# Nanobody design against a HigA family antidote protein

The target is the addiction module antidote protein, HigA family, from *Pararobbsia silviterrae*.

Target sequence: MANSEFIHPGVIVRQHCLERFNLSVTEAAAALGVSRQALTNLLGGKASISPEMALRLDKAFGGGAETWLQRQLLHDLAKARLRLNELNGVRMVTEQQSSLF

Starting nanobody, numbered sequentially along the chain: DVQLVESGGGLVQPGGSLRLSCAASGDIFIIEEMGWYRQAPGKQRELVATIFINGITLYADSVKGRFTISRDNAKNTVYLQMNSLRPEDTAVYYCNALLDSDSEPPAFYWGQGTLVTVSS

The two are predicted to dock like this:
């Protein structure tokens, strides 16, 4: 993809959780204790991994809750940086500013 | 056409050290993370350590303070320094990377594994 976005974590959930264990979406949703629709939204990139979902993913499939959150963070921050680069009016605040300078 | 090649495994006494290396080669666009998982006989593969493109490192609790992960981005290589090794660290260690390539969808790629045996 030309616009440098990081991989949405739903792609990784499909690979590491469903495909690794040969699970259907229905079976994986049951293992996570969530609805089929909630998991479908995550797998399709329409939902983010919350801290609760990260804990569910870790308990059911392993890999570490913090690791799941870091993947989500990288995706979200990359997306936000594209938006912020288009914004004006953000300035650095310094703690030692003196009007004498 | 991505390949991950591990090296550095072997037999070591308890308390000893090993350094694992893993180099990624092939048609690579970007590597979002590289890391190490391990699998002992009869157990599920578990995360050992991973390092993300932004420099954040994460470790399994069982290895914190003993293992150190690092990354050389110019060489697409990840290292795992393993100190104070214990018999329970015995496993096949797999390198992995989460990356985009030109010819495949984004995915985790896995090496073939290197055996680490910690035995008195």
């Amino acid at each position: 993809m030309a616009n440098s976005e990081f991989i949405h974590p739903g792609v990784i959930v499909r690979q590491h959780c469903l495909e690794r264990f040969n699970l259907s979406v229905t079976e994986a949703a049951a293992a996570l204790g969530v609805s089929r629709q909630a998991l479908t939204n995550l797998l399709g990139g329409k939902a983010s991994i919350s801290p609760e979902m990260a804990l569910r993913l870790d308990k059911a499939f392993g890999g570490g809750a913090e690791t799941w959150l870091q993947r989500q963070l990288l995706h979200d921050l990359a997306k936000a940086r594209l938006r912020l680069n288009e914004l004006n009016g953000v300035r650095m605040v310094t703690e030692q500013q003196s009007s004498l300078f | 056409d991505v390949q991950l090649v591990e090296s550095g495994g072997g037999l070591v006494q308890p308390g000893g050290s090993l350094r694992l290396s893993c180099a990624a080669s092939g048609d690579i666009f970007i590597i979002e993370e590289m890391g190490w998982y391990r699998q002992a006989p009869g157990k599920q593969r578990e995360l050992v350590a991973t390092i993300f493109i932004n420099g954040i490192t994460l470790y399994a609790d069982s290895v914190k303070g003993r293992f150190t992960i690092s990354r050389d981005n110019a060489k697409n290589t990840v290292y795992l320094q393993m100190n104070s090794l214990r018999p329970e660290d015995t496993a096949v260690y797999y390198c992995n990377a989460l990356l985009d390539s030109d010819s495949e969808p984004p995915a985790f790629y896995w090496g073939q594994g290197t055996l680490v045996t910690v035995s008195s």

All structures and outcomes here are computed predictions, and no binding has been measured.

## Step 1: D102R

The binder's D102, in CDR3, has no lasting contact with the target. Swapping it for arginine is predicted to impair binding. The variant cannot be placed reliably on the target, and the contacts do not explain why.

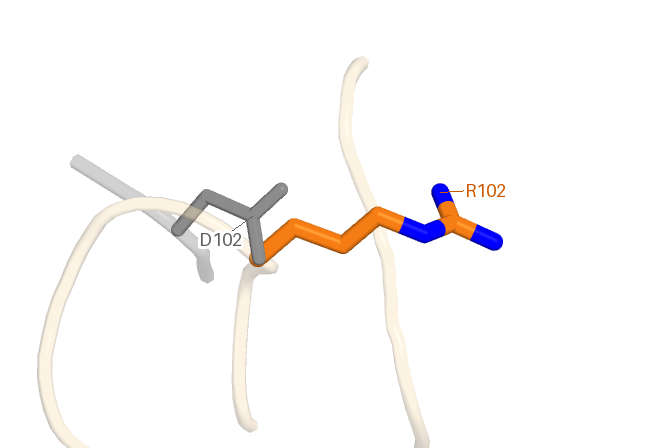
D102R overlaid on the earlier pose, with the old side chain gray and the new one orange; target residues, blue elsewhere, are too distant to appear. Only one of the repeated predictions is pictured each time, with dashes for its possible hydrogen bonds; a bond that most other predictions lack is treated as absent in the text.

## Step 2: F29I, E33P, L58D

In CDR1, F29 grazes target M1 and E33 forms a salt bridge with target R71. In CDR2, L58 rests against target E66 and T67. Together, the swaps are predicted to diminish binding, and no dependable pose emerges. Losing the bridge or bringing an acid near target E66 could each be responsible.

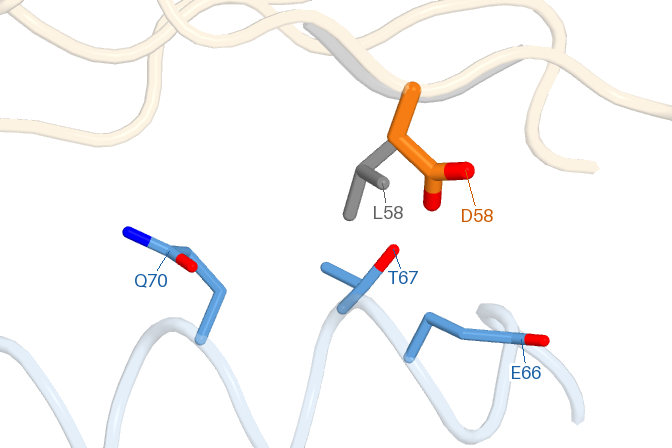
L58D overlaid on the earlier pose, beside target E66, T67 and Q70.

## Step 3: E32K, N54Q, A107H

Binder E32 touches target F6 and I7 and hydrogen-bonds to the I7 backbone. N54 meets target L74, and A107 brushes target Q15. This set is predicted to impair binding. The new contacts are uncertain; the charge reversal at 32 is a possible cause, but it is not tested alone.

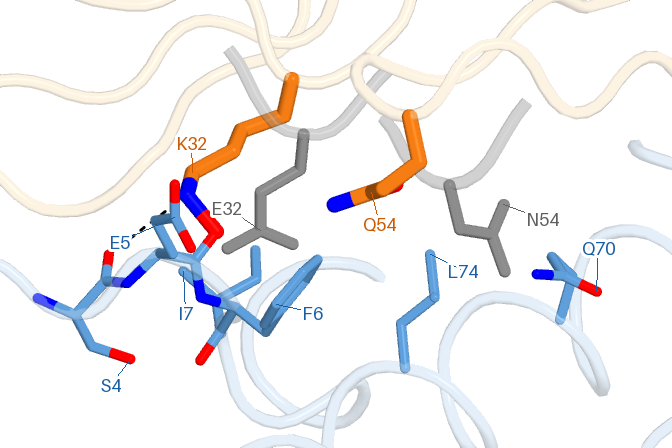
E32K and N54Q with target F6, I7, Q70 and L74.

## Step 4: F108N

The ring of F108, in CDR3, lies against target I12, H16 and R71. Asparagine here is predicted to diminish binding and leaves the pose unresolved. A short polar side chain probably covers the nonpolar I12 poorly.

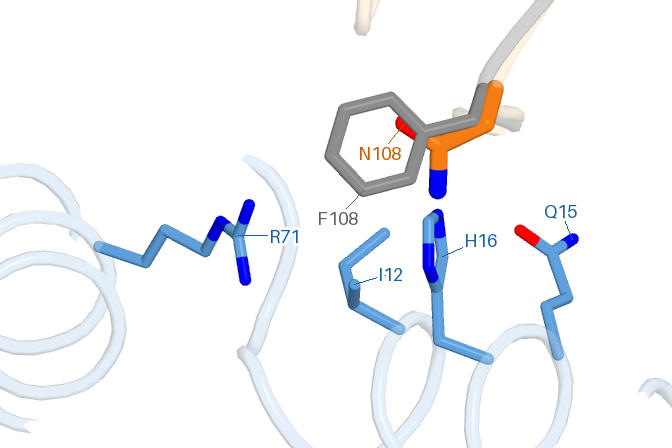
F108N overlaid on the earlier pose, among target I12, Q15, H16 and R71.

## Step 5: F108Y

This swap adds a hydroxyl to the same ring, next to target I12, H16 and R71. It is predicted to impair binding, with no trustworthy pose. The site may lack room for the hydroxyl, or a partner for it to bond with.

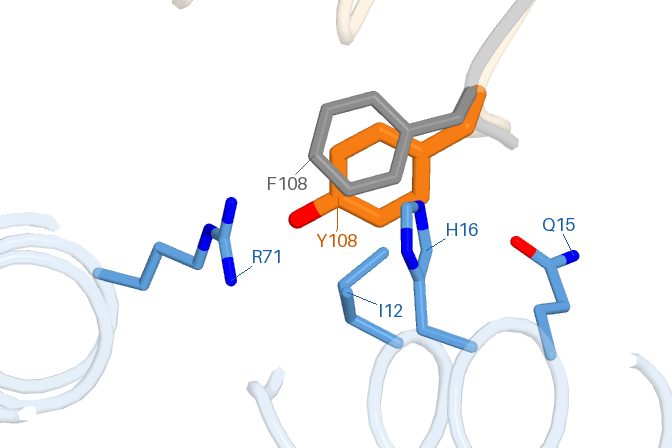
F108Y overlaid on the earlier pose, among target I12, Q15, H16 and R71.

## Step 6: F108M

A flexible, nonpolar chain replaces the ring that meets target I12, H16 and R71. The swap is predicted to improve binding and gives the new running best. The backbone of M108 hydrogen-bonds to target Q15. Methionine may adapt to the site better than a rigid ring, without the polarity of asparagine.

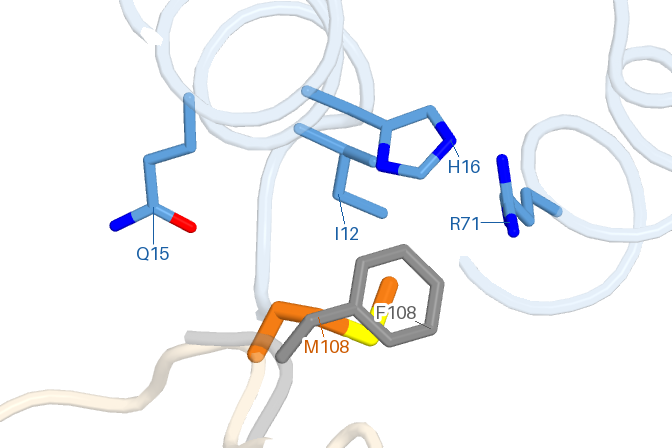
F108M with target I12, Q15, H16 and R71.

## Step 7: L98V

L98, in CDR3, contacts target I7 and I12. Shortening it to valine is predicted to boost binding, so V98 joins M108 in the running best. Valine retains only the I12 contact. Extra contact therefore cannot explain the gain, though a smaller side chain might ease crowding.

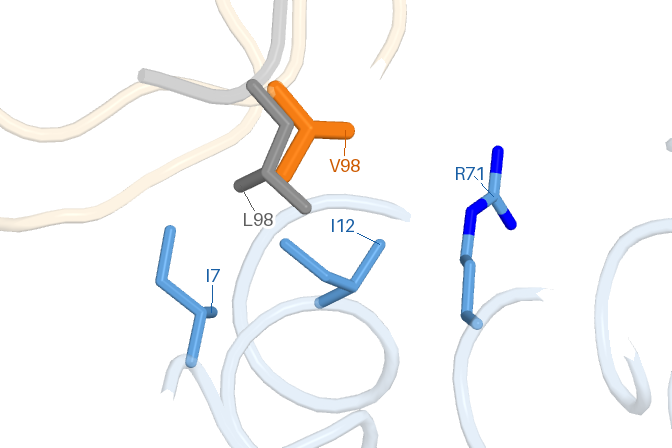
L98V with target I7, I12 and R71.

## Step 8: L58I

Binder L58 sits against target E66 and T67. Isoleucine is predicted to leave binding about the same and is not adopted. It touches the same residues, as suits a side chain of equal size, while binder F52 picks up a contact with target R71.

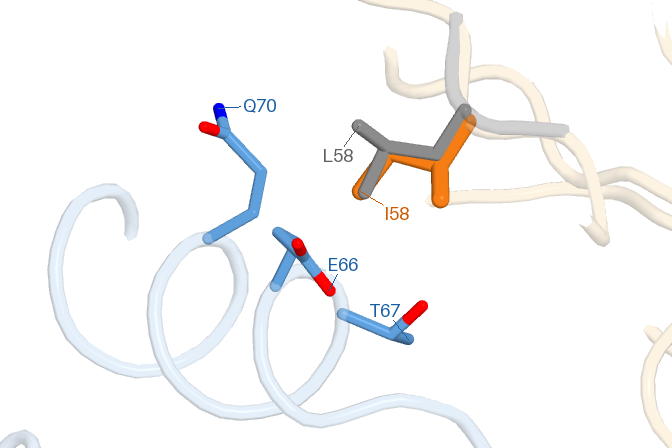
L58I with target E66, T67 and Q70.

## Step 9: E33D

Binder E33 lies along target R71 and forms a salt bridge with it. Aspartate is predicted to diminish binding sharply, and the binder has no reliable placement. Because the charge is unchanged, reach is the likely issue: an acid one carbon shorter may not pair well with the arginine.

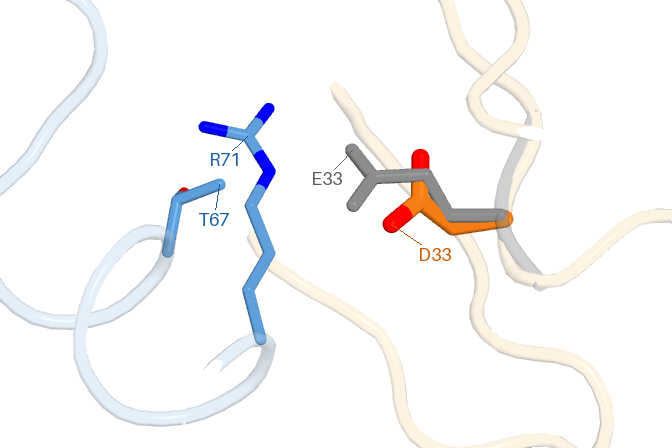
E33D overlaid on the earlier pose, near target T67 and R71.

## Step 10: E32W, I56V, A107K

Binder E32 touches target I7 and bonds to its backbone, I56 meets target Q70, and A107 skims target I12 and Q15. The combination is predicted to impair binding. W32 still touches I7, V56 keeps Q70, and K107 leans on Q15. The lost hydrogen bond at 32 may outweigh that added contact.

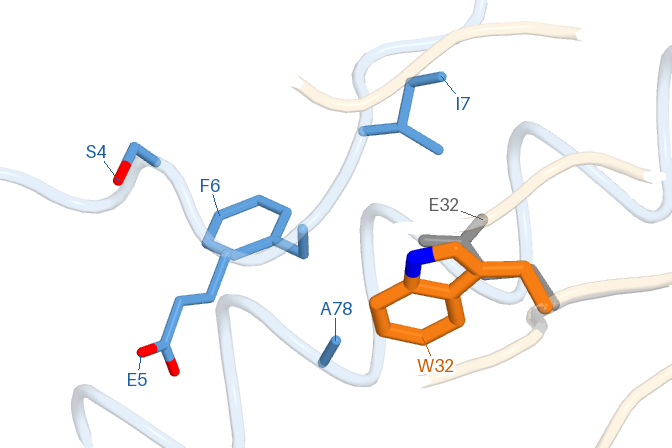
E32W with target S4, E5, F6, I7 and A78.

## Step 11: F29L, E33Q, M108I

In the running best, F29 has no steady partner, E33 pairs with target R71, and M108 rests on target I12 and H16. These swaps are predicted to impair binding severely, leaving no credible pose. Neutral glutamine cannot form the salt bridge, a likely cause given step 9, although the branched I108 may also fit badly.

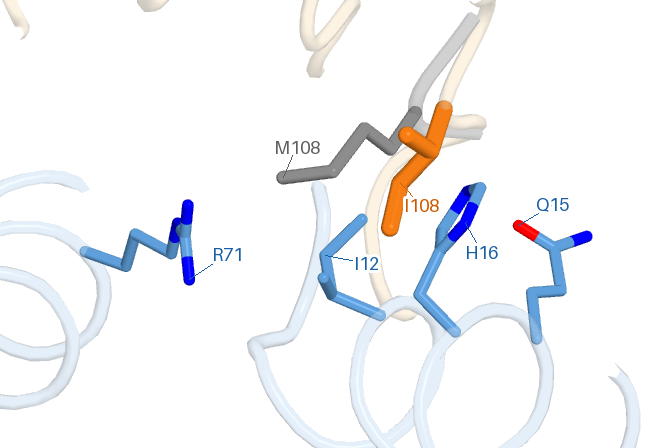
M108I overlaid on the earlier pose, among target I12, Q15, H16 and R71.

## Step 12: E32A, L58I, P106I

Binder E32 and P106 both contact target I7, with E32 also bonding to its backbone, and L58 meets target E66 and T67. The trio is predicted to diminish binding greatly.

A32 only grazes target S4 and I7, while I58 keeps its partners. I106 touches target I7 and V11, and its backbone bonds to target Q15. Elsewhere, binder I53 loses target L74 and M108 loses target I12. Since L58I alone is neutral, the missing E32 bond or a CDR3 loosened by losing proline is the likelier cause.

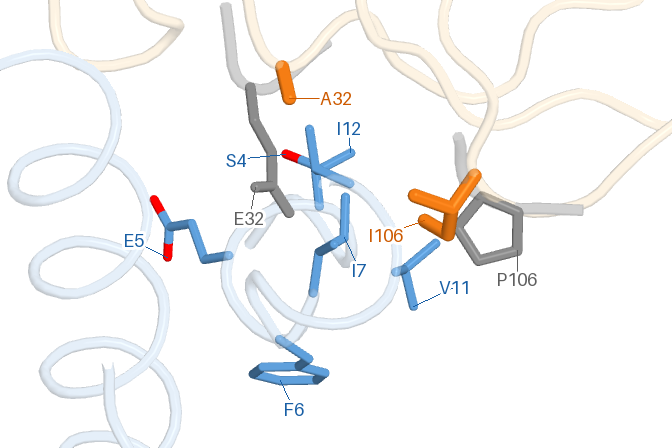
P106I and E32A with target S4, F6, I7, V11 and I12.

## Step 13: F52K, D100S, P106S

F52, in CDR2, spans T67, Q70 and L74 on a target helix. In CDR3, D100 touches target S4 and P106 touches target I7. Changing all three is predicted to impair binding heavily, and the pose becomes uncertain. Lysine is probably a poor substitute for the broad aromatic face, though the serines may share the blame.

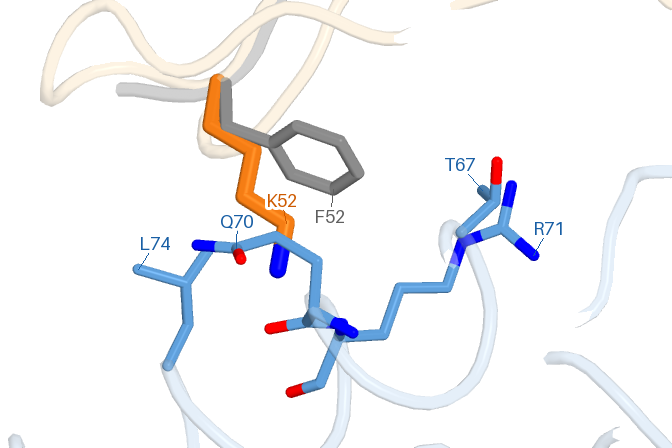
F52K overlaid on the earlier pose, beside target T67, Q70, R71 and L74.

## Step 14: L58I, D100Q, A107G

Binder L58 contacts target E66 and T67, D100 meets target S4, and A107 lightly touches target I12 and Q15. This set is predicted to boost binding strongly, and all three swaps enter the running best.

Q100 hydrogen-bonds to the backbone of target E5 and lies against target I7. G107 makes only faint contacts, and I58 keeps the same partners. Binder F52 gains target R71, and the P106 backbone bonds to target Q15. Glutamine's longer, neutral side chain may suit the target's N-terminal loop, while glycine may let CDR3 settle closer. L58I alone is neutral, but the other two swaps cannot be separated.

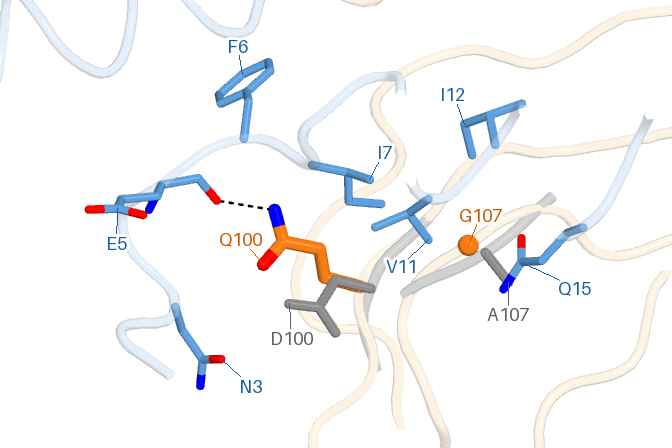
D100Q and A107G with target E5, I7, I12 and Q15.

## Step 15: I56P, Q100K, M108F

Binder I56 touches target Q70, Q100 engages target E5 and I7, and M108 covers target I12 and H16 while its backbone bonds to Q15. The swaps are predicted to diminish binding markedly.

P56 keeps Q70, but K100 shifts to target S4 and F6 without the hydrogen bond, and F108 keeps Q15 and H16 but loses I12. Target L74 now touches binder E32 and parts from F52 and N54, suggesting a wider shift that cannot be assigned to one swap.

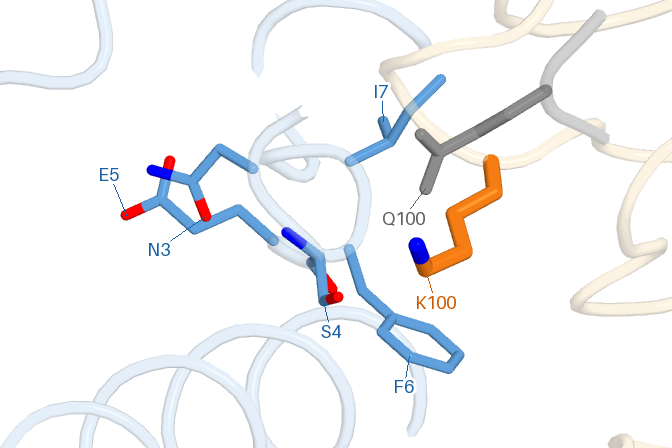
Q100K with target S4, E5, F6 and I7.

## Step 16: I56T

I56, in CDR2, rests against target Q70. With threonine, predicted binding is essentially unchanged, and the running best keeps isoleucine. T56 holds the same contact, although binder I53 loses target L74. A polar neighbor like Q70 probably accepts either side chain.

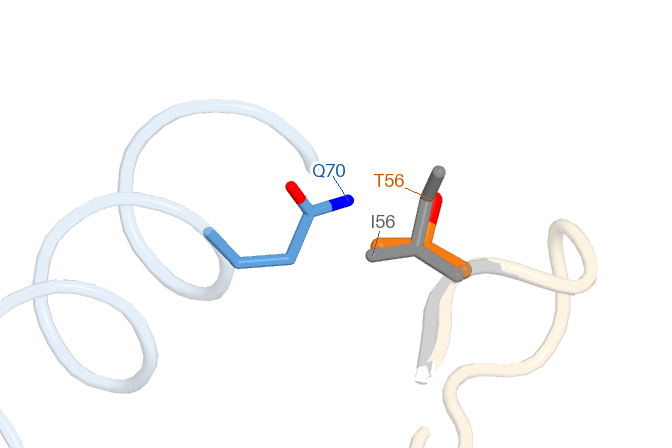
I56T with target Q70.

## Step 17: F29Y, V98D, G107Y

Binder F29 now touches target N3, V98 sits against target I12, and G107 skims target I7, I12 and Q15. Together these swaps are predicted to impair binding severely. No reliable pose results. Burying a charge against I12 is a plausible cause, though either tyrosine could contribute.

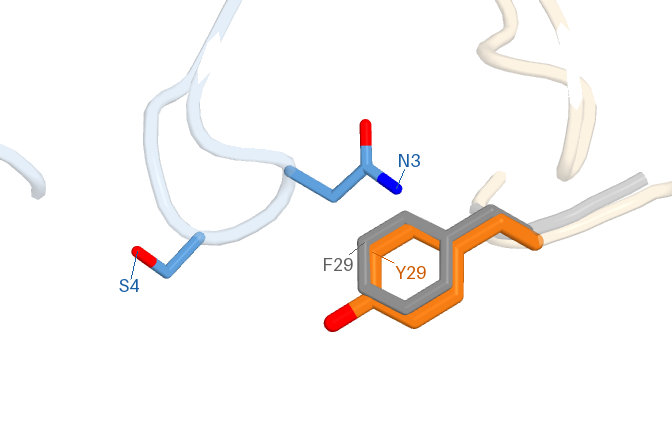
F29Y overlaid on the earlier pose, near target N3 and S4.

## Step 18: D102T

Binder D102 still has no steady partner on the target. Threonine is predicted to make little difference to binding and is not carried forward. It forms no lasting contact either, which probably explains the tolerance.

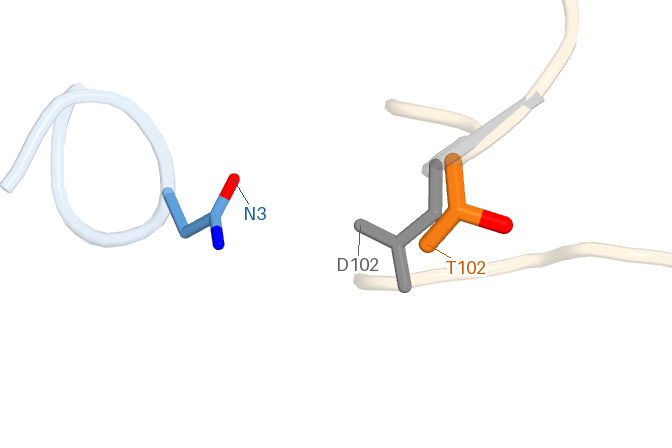
D102T with target N3.

## Step 19: G107Y

Binder G107 just brushes target I7, I12 and Q15. On its own, tyrosine here is predicted to diminish binding. Y107 contacts target I7 and V11 and bonds through its backbone to Q15, but binder P106 loses both I7 and its Q15 bond. The bulky ring seems to gain its contacts by displacing its neighbor.

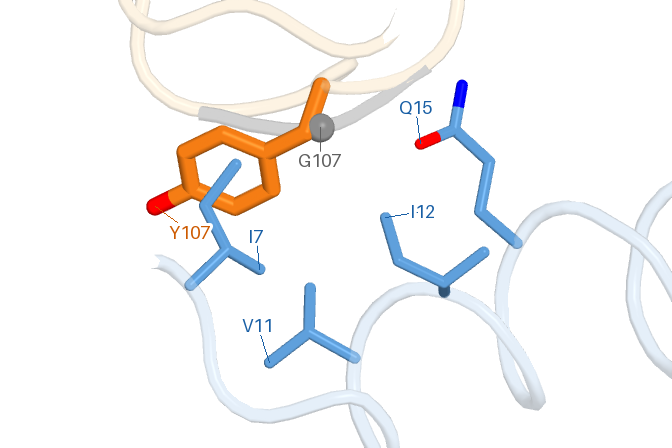
G107Y with target I7, V11, I12 and Q15.

## The final design

The overall best comes from step 14 and carries L58I, L98V, D100Q, A107G and F108M. Together they are predicted to improve binding greatly over the start, and the interface is modelled with confidence.

Final sequence: DVQLVESGGGLVQPGGSLRLSCAASGDIFIIEEMGWYRQAPGKQRELVATIFINGITIYADSVKGRFTISRDNAKNTVYLQMNSLRPEDTAVYYCNAVLQSDSEPPGMYWGQGTLVTVSS

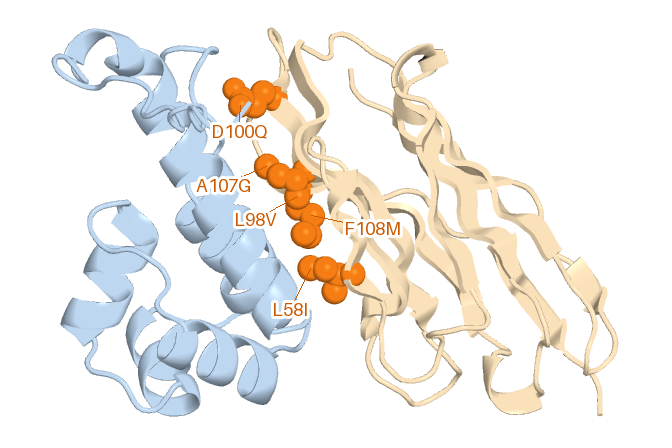
The final complex, with the target pale blue, the binder pale orange and the side chains that differ from the start as orange spheres.

## What this target wants

The predictions favor glutamate at binder position 33, long enough to reach target R71, and probably an aromatic F52 along the same helix. At the target's N-terminal loop, they favor side chains that hydrogen-bond to the backbone: binder E32 to target I7, and Q100 to target E5.

Around target I7, I12, Q15 and H16, fit appears to matter more than bulk. The favored CDR3 has a compact nonpolar V98, a flexible M108, and P106 followed by a small G107. Binder positions 56, 58 and 102 tolerate modest swaps.

The single swaps argue against aspartate at 33, arginine at 102, tyrosine at 107, and asparagine or tyrosine at 108. Less certainly, the combined swaps argue against replacing E32, adding charge at 52, 58 or 98, or placing lysine at 100.